# Nanobody mutations at a site on 3-dehydroquinate dehydratase

Target, 3-dehydroquinate dehydratase from Clostridium botulinum: MNNILVINGPNLNLLGKREPDIYGNITLENINQKIKLHFKNEDLKIDFFQSNEEGKIIDKIIESEKKYNAIVINPAAYSHYSIAILDAMRSINIPVVEVHLSNIYKREEYRKKSVTAEASLGVISGFGYYGYIMAIEFILNNLVRENNIVVH

Starting nanobody (VHH): QVQLQESGGGLVQPGGSLRLSCAASGFISGNDIMYWVRQAPEKGLEWVSTIFLKRNIIYYKDSVKGRFTVSRDNAKNTLYLQMNSLKPEDAAQYYCAKSQYVGGTLELDIGNIAYRGQGTQVTVSS

Predicted complex (target, then binder):
Amino acid sequence: MNNILVINGPNLNLLGKREPDIYGNITLENINQKIKLHFKNEDLKIDFFQSNEEGKIIDKIIESEKKYNAIVINPAAYSHYSIAILDAMRSINIPVVEVHLSNIYKREEYRKKSVTAEASLGVISGFGYYGYIMAIEFILNNLVRENNIVVH
Amino acid sequence: QVQLQESGGGLVQPGGSLRLSCAASGFISGNDIMYWVRQAPEKGLEWVSTIFLKRNIIYYKDSVKGRFTVSRDNAKNTLYLQMNSLKPEDAAQYYCAKSQYVGGTLELDIGNIAYRGQGTQVTVSS
Repeated sequence: MNNILVINGPNLNLLGKREPDIYGNITLENINQKIKLHFKNEDLKIDFFQSNEEGKIIDKIIESEKKYNAIVINPAAYSHYSIAILDAMRSINIPVVEVHLSNIYKREEYRKKSVTAEASLGVISGFGYYGYIMAIEFILNNLVRENNIVVH
Repeated sequence: QVQLQESGGGLVQPGGSLRLSCAASGFISGNDIMYWVRQAPEKGLEWVSTIFLKRNIIYYKDSVKGRFTVSRDNAKNTLYLQMNSLKPEDAAQYYCAKSQYVGGTLELDIGNIAYRGQGTQVTVSS
């Protein structure tokens, strides 16, 4: 069984309530349910965490190494400037894939760069909630399923 | 070095069908991710469908599920998008795209597509 942690950063708990032109009308709870439903027949456990607080996200990343095989993270605004989250991602030995719901390269200049991407195995941007699903599929195809092929 | 070429667009009536082709020249890795996007006038790029080539795992945007089907011809190195029950809102320039790796990191970004073709126009009108 594979264990994957999905981390959502600041203000993503407001999805479906504010800024529909950027994030659409779907709630974070709806997204989490869609992710779970999509993988319900896989030998896979998916846990979810959301925080507006940089320090709590850092702590969650660090403690996840012992419990999870990989992380899918949407760092939200922190992706653009948080060296602290970047360093936390670099400190662990499990892979991290970064997701953005909207196209980060069409916004303000300071929002066009993802600092945390430098520690990410992949960055998936602009696919809506399917970005989370594709991130998990990428992890399963490239990290976990390849490692599960050899059985003797 | 990969070149993608879309074809098969045209004018159809609502409810009609088209099959788009994406011919690839150059090397496509079995680990690559390919996808269809579309752009209507005055709108940004919209994701339509994604295929993970390794296991032929295909995802569709909810609005096209059941109407659109992705398939492959490995011998011809060609990806297809079969579009049935076309609606006016499906009218767009359609592009086939491929993921890229930058410094070993996968980048799959609608806002910055490194590998796509010229596109093919789909027009839906009575």

The site comprises a target strand and neighbouring helices. Binder CDR3 residues L106, L108 and I110 form backbone hydrogen bonds along target L121, V123 and S125, while CDR2 and the framework cover target F127, Y130, M134, E137 and F138. Numbering is sequential along each chain and follows no antibody scheme. All structures and changes in binding are predictions rather than measurements.

## Trial 1: L108I and D109S

With L108I and D109S, predicted binding is about unchanged, and the start remains the running best. Binder I108 keeps leucine's backbone bonds and adds contact with target M134, while the shorter S109 only grazes target Y105 and S125.

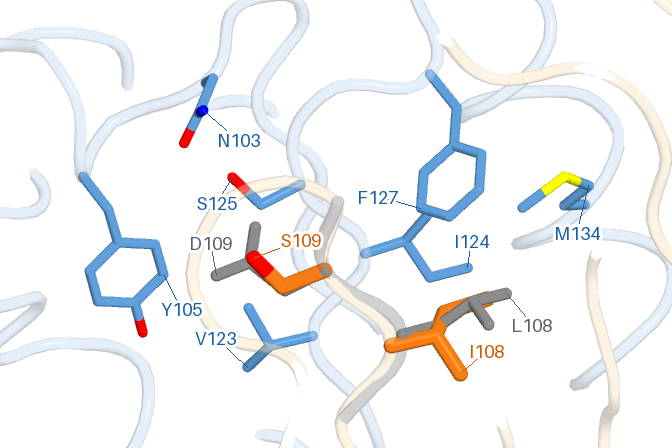
L108I and D109S near target Y105, I124 and F127, with old side chains gray, new ones orange and target residues blue. The close-ups each come from a single predicted structure, whose polar contacts are dashed; a bond that most other predictions lack is treated as absent in the text.

## Trial 2: L108I and I110V

Combining L108I with I110V ranks higher and gives a new running best. Both residues keep their backbone bonds and their packing around target F127. Elsewhere, binder R55 gains a salt bridge to target E137, and binder Y59 reaches target M134. Beta-branched side chains favor extended backbones and may steady the strand pairing, though neither mutation is tested alone.

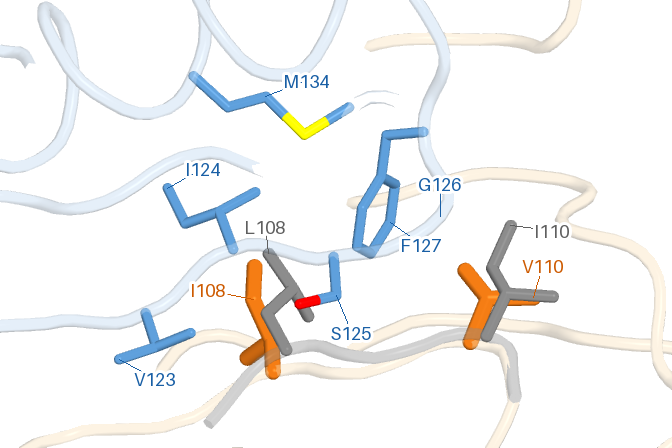
L108I and I110V along target V123 to F127.

## Trial 3: G104L and L106I

G104L with L106I ranks far below the running best. Previously, binder G104 brushed target L121 and binder L106 rested on target F138. The mutant cannot be placed reliably, so contacts offer no explanation. Losing glycine may restrict the loop's approach to the strand.

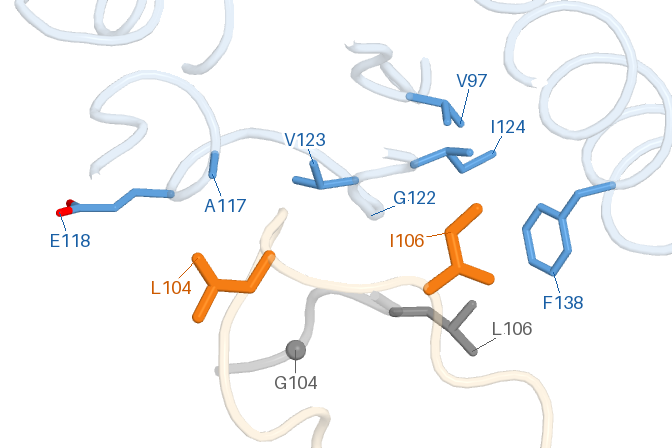
G104L and L106I with target A117, V123 and F138.

## Trial 4: L106I, I108L, D109P and V110I

Predicted binding is far weaker with L106I, I108L, D109P and V110I. The mutations all fall in the segment that paired with the target strand, and no dependable complex emerges. Binder positions 108 and 110 merely revert, so suspicion falls on I106 or on proline, which suits strands poorly.

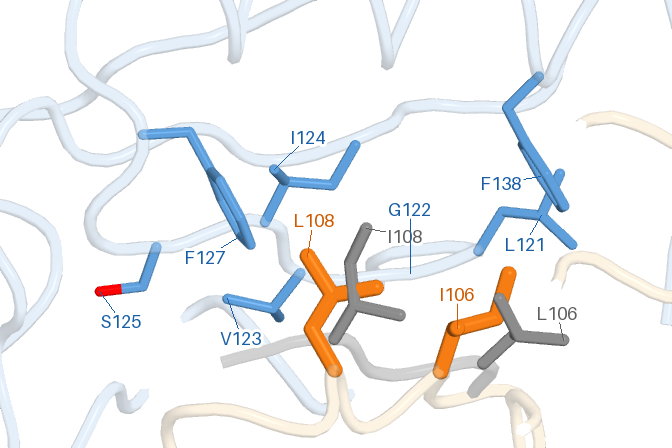
L106I and I108L with target V123, F127 and F138.

## Trial 5: K54Q and D109R

The K54Q and D109R mutant is expected to be a weaker binder than the running best. Binder Q54 keeps the hydrogen bond to target N141 but loses the packing, while binder R109 hydrogen-bonds to target Y105. Losses elsewhere may outweigh that gain: binder R55 gives up its salt bridge to target E137, and binder Y59 its bond to target H38.

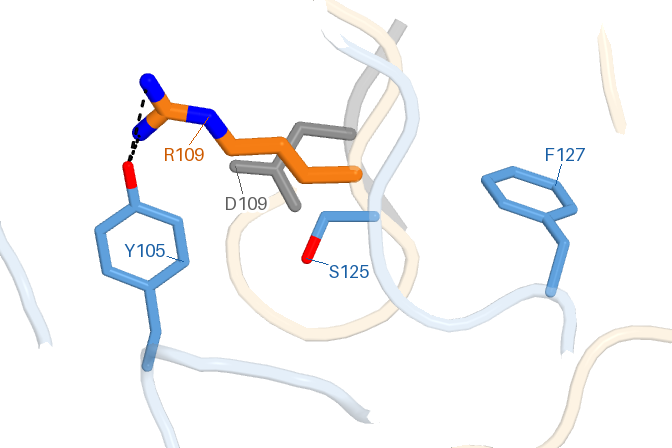
D109R with target Y105, S125 and F127.

## Trial 6: F52V, K54L, E107I and D109S

Together, F52V, K54L, E107I and D109S rank far lower. Binder F52 lay across target M134, E137 and F138, whereas valine only skims target N141. Binder L54, I107 and S109 each still touch the target, although position 54 loses its hydrogen bond. Removing the aromatic ring is the likeliest cause, especially as binder I57 and Y59 also release target E137.

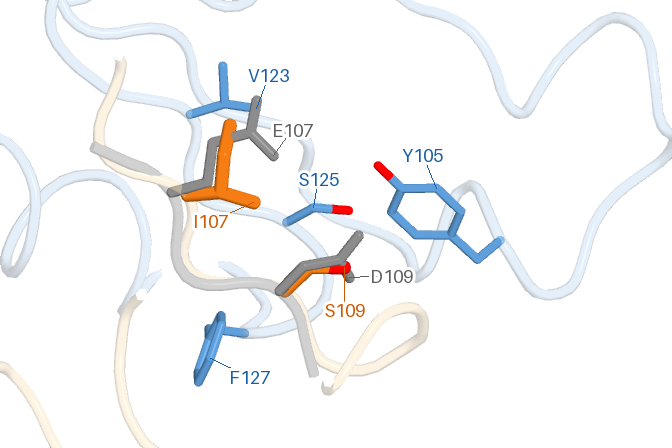
E107I and D109S with target Y105, V123 and S125.

## Trial 7: Y59K and G103N

Y59K and G103N make predicted binding much weaker. Binder Y59 hydrogen-bonded to target H38 and E137 and covered Y130, I133 and M134, while binder G103 had no lasting contact. The new arrangement is uncertain, but a charged lysine plausibly suits that partly hydrophobic patch poorly.

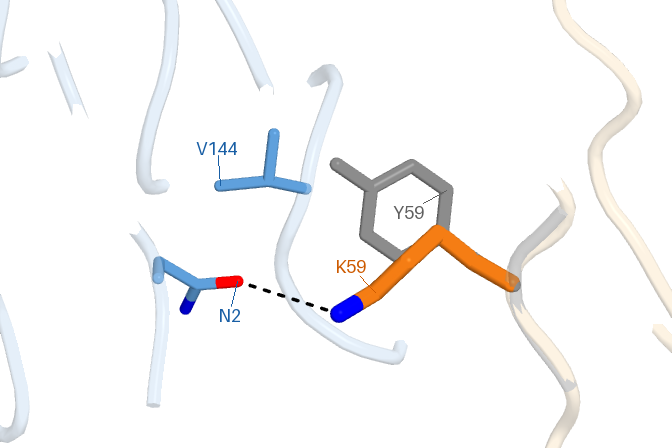
Y59K with target N2 and V144, the old binder superimposed on the new pose.

## Trial 8: I57P and L106V

The pair I57P and L106V ranks far lower. The old side chains touched target E137 and F138, respectively, and the mutant has no trustworthy placement. Proline may distort the CDR2 backbone, but this trial cannot separate the mutations.

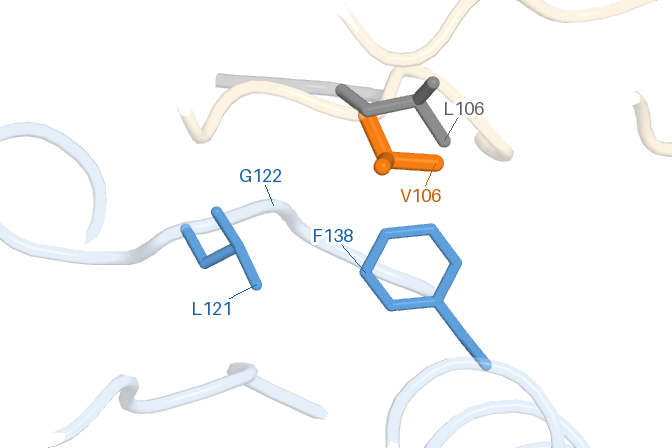
L106V with target L121, G122 and F138.

## Trial 9: K54F, R55K, Y59E and G103H

A much weaker binder is expected from K54F, R55K, Y59E and G103H. The replaced CDR2 residues made polar contacts with target N141, E137 and H38, and their successors cannot be located with confidence. Glutamate at binder position 59 could repel target E137, among other possible causes.

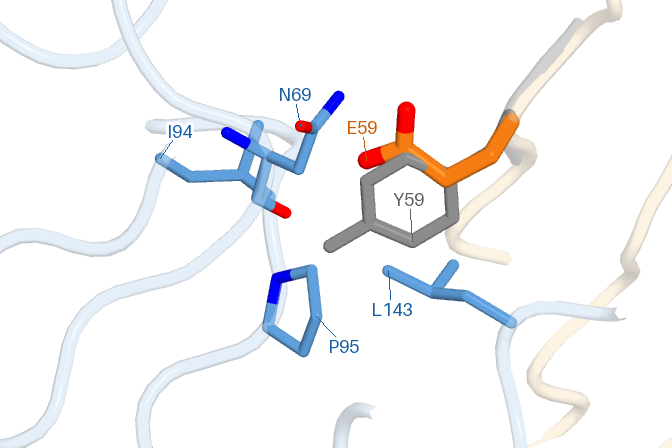
Y59E with target N69, I94 and L143, the old binder overlaid on the new pose.

## Trial 10: I57R and E107I

I57R and E107I leave the ranking about level and are not carried forward. Binder R57 stays against target E137 and adds a salt bridge to target E42. That gain may be offset as binder Y59 loses target H38, Y130 and M134, and binder I107 scarcely reaches target V123.

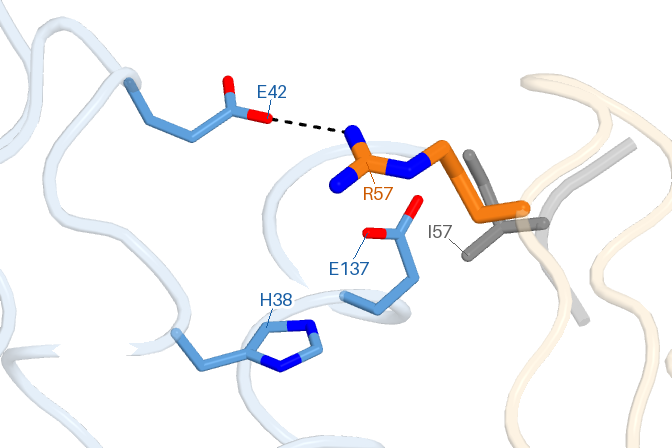
I57R with target H38, E42 and E137.

## Trial 11: K54H and G103S

With K54H and G103S, predicted binding is far weaker. Binder K54 bonded to the backbone of target N141, but no reliable model shows what replaces this. Binder G103 had no stable contact, yet each substitution there accompanies a large drop, hinting that the loop needs glycine's flexibility.

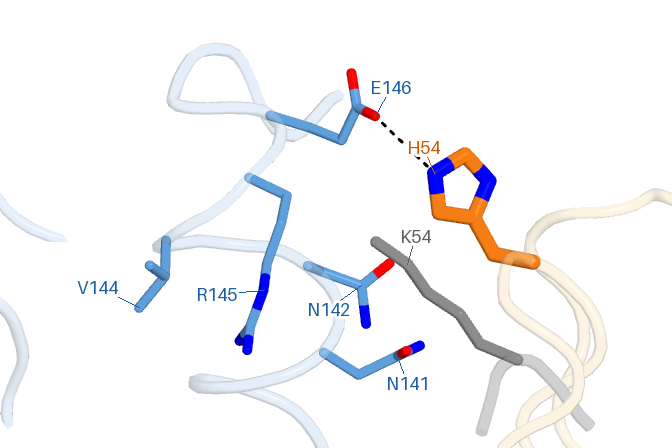
K54H with target N141, N142 and R145.

## Trial 12: T50V and F52R

T50V plus F52R ranks far below the running best. Both original residues sat against target M134, and the mutant's position is unresolved. Arginine would bring charge to the nonpolar surface of target M134 and F138, which may need the phenyl ring.

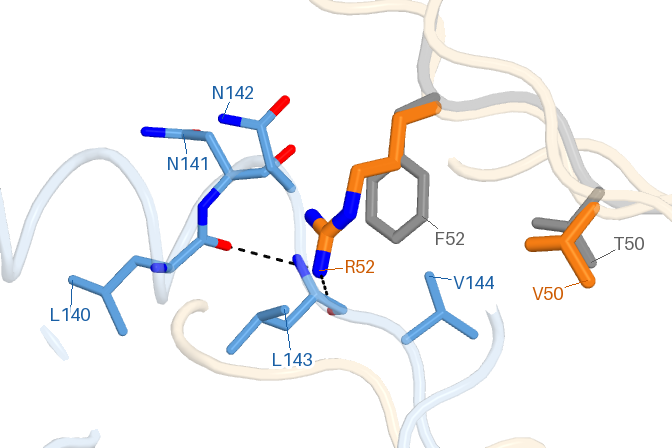
T50V and F52R with target L140 to V144, the old binder aligned to the new pose.

## Trial 13: N31Q, T50I, I57M and L106Y

Predicted binding is probably weaker with N31Q, T50I, I57M and L106Y. Binder Q31 and Y106 reach target R145, binder I50 adds target F127, and binder M57 stays on target E137. The strand pairing survives, but binder K54 loses target N141 and binder Y59 loses target Y130, perhaps because the added bulk shifts CDR2.

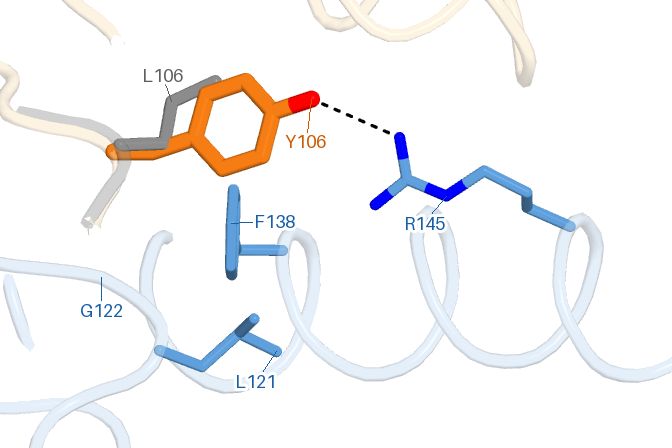
L106Y with target L121, F138 and R145.

## Trial 14: N31W, I33K, Y59H and D109Y

The combination of N31W, I33K, Y59H and D109Y ranks far lower. Of the replaced binder residues, Y59 made the broadest contact, while D109 touched target S125 and the CDR1 pair contributed little. Without a credible docked structure, the cause remains open.

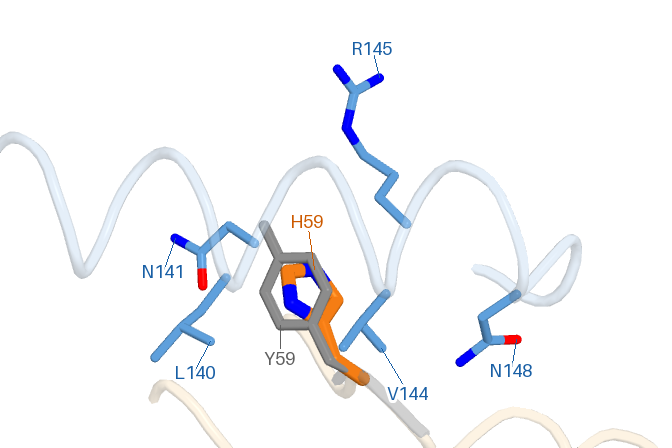
Y59H with target L140, N141 and R145, the old binder superimposed on the new pose.

## Trial 15: R55I and I57N

R55I and I57N are expected to give a far weaker binder. Both old residues engaged target E137, arginine through a salt bridge and isoleucine through packing. The new geometry is uncertain, but changing both may loosen CDR2 from that helix.

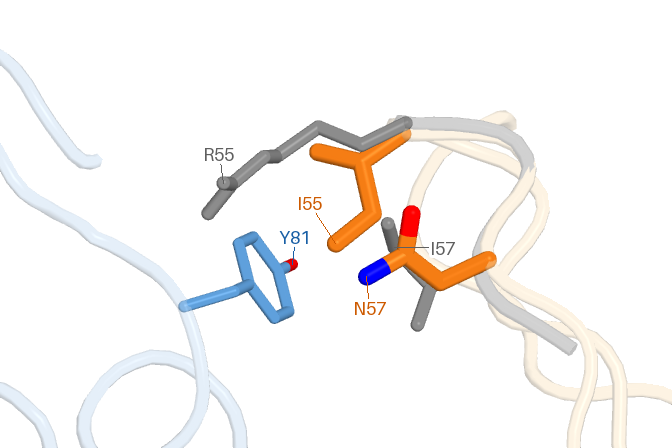
R55I and I57N with target Y81, the old binder overlaid on the new pose.

## Trial 16: G30S, L106V, E107I and D109S

G30S, L106V, E107I and D109S rank slightly higher, and all enter the running best. Binder V106 keeps the backbone bonds and the contact with target F138, and binder I107 still touches target V123. Binder S109 makes only glancing contact, and S30 none that persists. The contacts do not explain the gain, although valine and isoleucine may favor the strand. Tolerance of V106 points to I57P as the problem in trial 8.

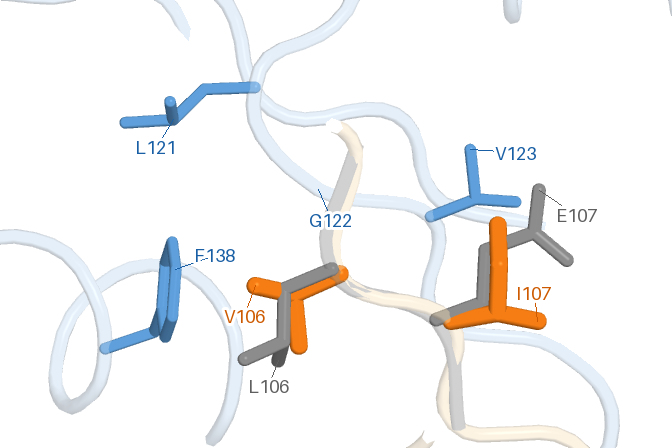
L106V and E107I with target L121, V123 and F138.

## Trial 17: V106L and I108V

V106L and I108V make little difference to predicted binding, so the running best stands. Both keep their backbone bonds, with binder L106 against target F138 and binder V108 against target I124 and F127. These positions appear to accept modest changes in aliphatic size.

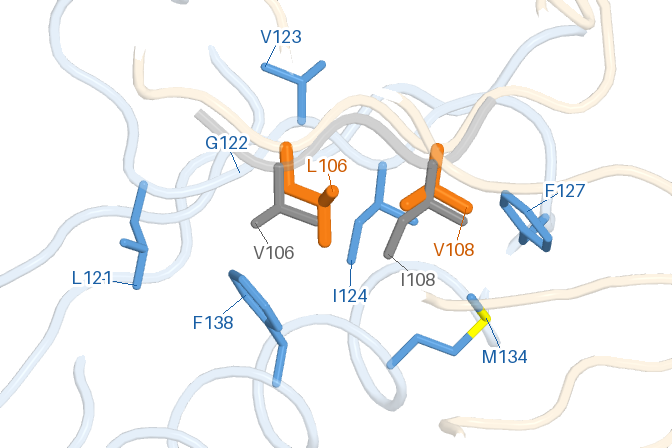
V106L and I108V with target I124, F127 and F138.

## Trial 18: Y35M, I57Y, Y59K and S109K

The design carrying Y35M, I57Y, Y59K and S109K ranks far lower. Binder Y35, I57 and Y59 covered a surface including target F127, M134 and E137, and no convincing placement remains. Lysine at binder position 59 again accompanies a large drop, though the other mutations may contribute.

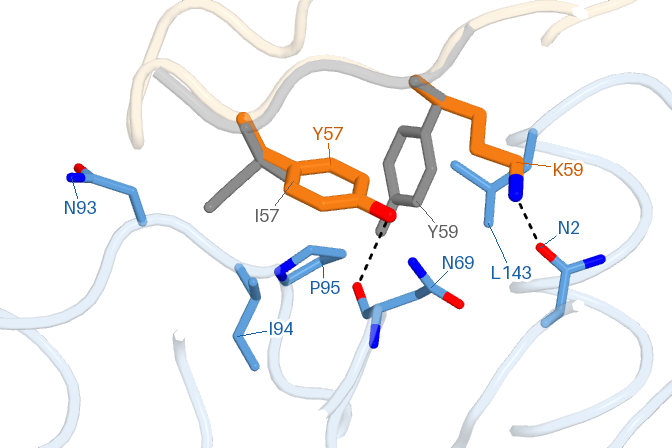
I57Y and Y59K with target N69, I94 and L143, the old binder aligned to the new pose.

## Trial 19: Y59L and T105M

Predicted binding is slightly stronger with Y59L and T105M, and both are kept. Binder L59 gives up tyrosine's hydrogen bonds but holds target I133 and M134, suggesting that nonpolar packing matters most there. Binder M105 trades a hydrogen bond to target S120 for hydrophobic contact with target A117, L121 and V123. Either mutation could supply the gain.

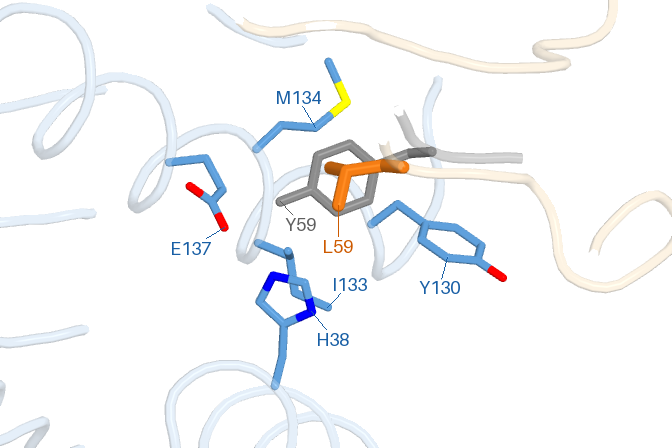
Y59L with target H38, I133, M134 and E137.

## The final design

Best design overall: QVQLQESGGGLVQPGGSLRLSCAASGFISSNDIMYWVRQAPEKGLEWVSTIFLKRNIILYKDSVKGRFTVSRDNAKNTLYLQMNSLKPEDAAQYYCAKSQYVGGMVIISVGNIAYRGQGTQVTVSS

It carries G30S, Y59L, T105M, L106V, E107I, L108I, D109S and I110V. It ranks far higher than the start, and its interface is predicted with confidence.

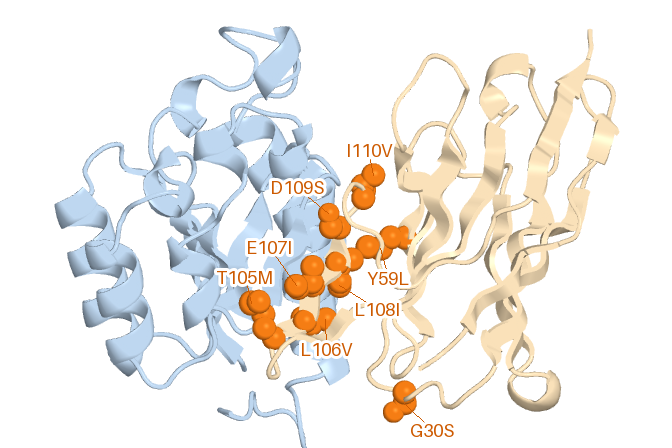
The final complex, with the target pale blue, the binder pale orange and side chains that differ from the start as orange spheres.

## What the predictions favor

The predictions favor a CDR3 whose backbone pairs with target L121 to S125. Aliphatic side chains at binder positions 106, 108 and 110 cover target F138, I124 and F127, and methionine at binder position 105 extends this nonpolar contact. A small serine suffices at 109.

Over the helices, they favor binder F52 on target M134 and F138, with leucine or tyrosine at binder position 59. Binder Y35 and W47 cover target F127, while binder K54, R55 and D62 supply polar contacts around the rim.

The changes to avoid are inferred from combined mutations: replacing binder F52, G103 or G104, placing lysine, glutamate or histidine at 59, introducing proline at 57 or 109, using isoleucine at 106, and removing R55 and I57 together.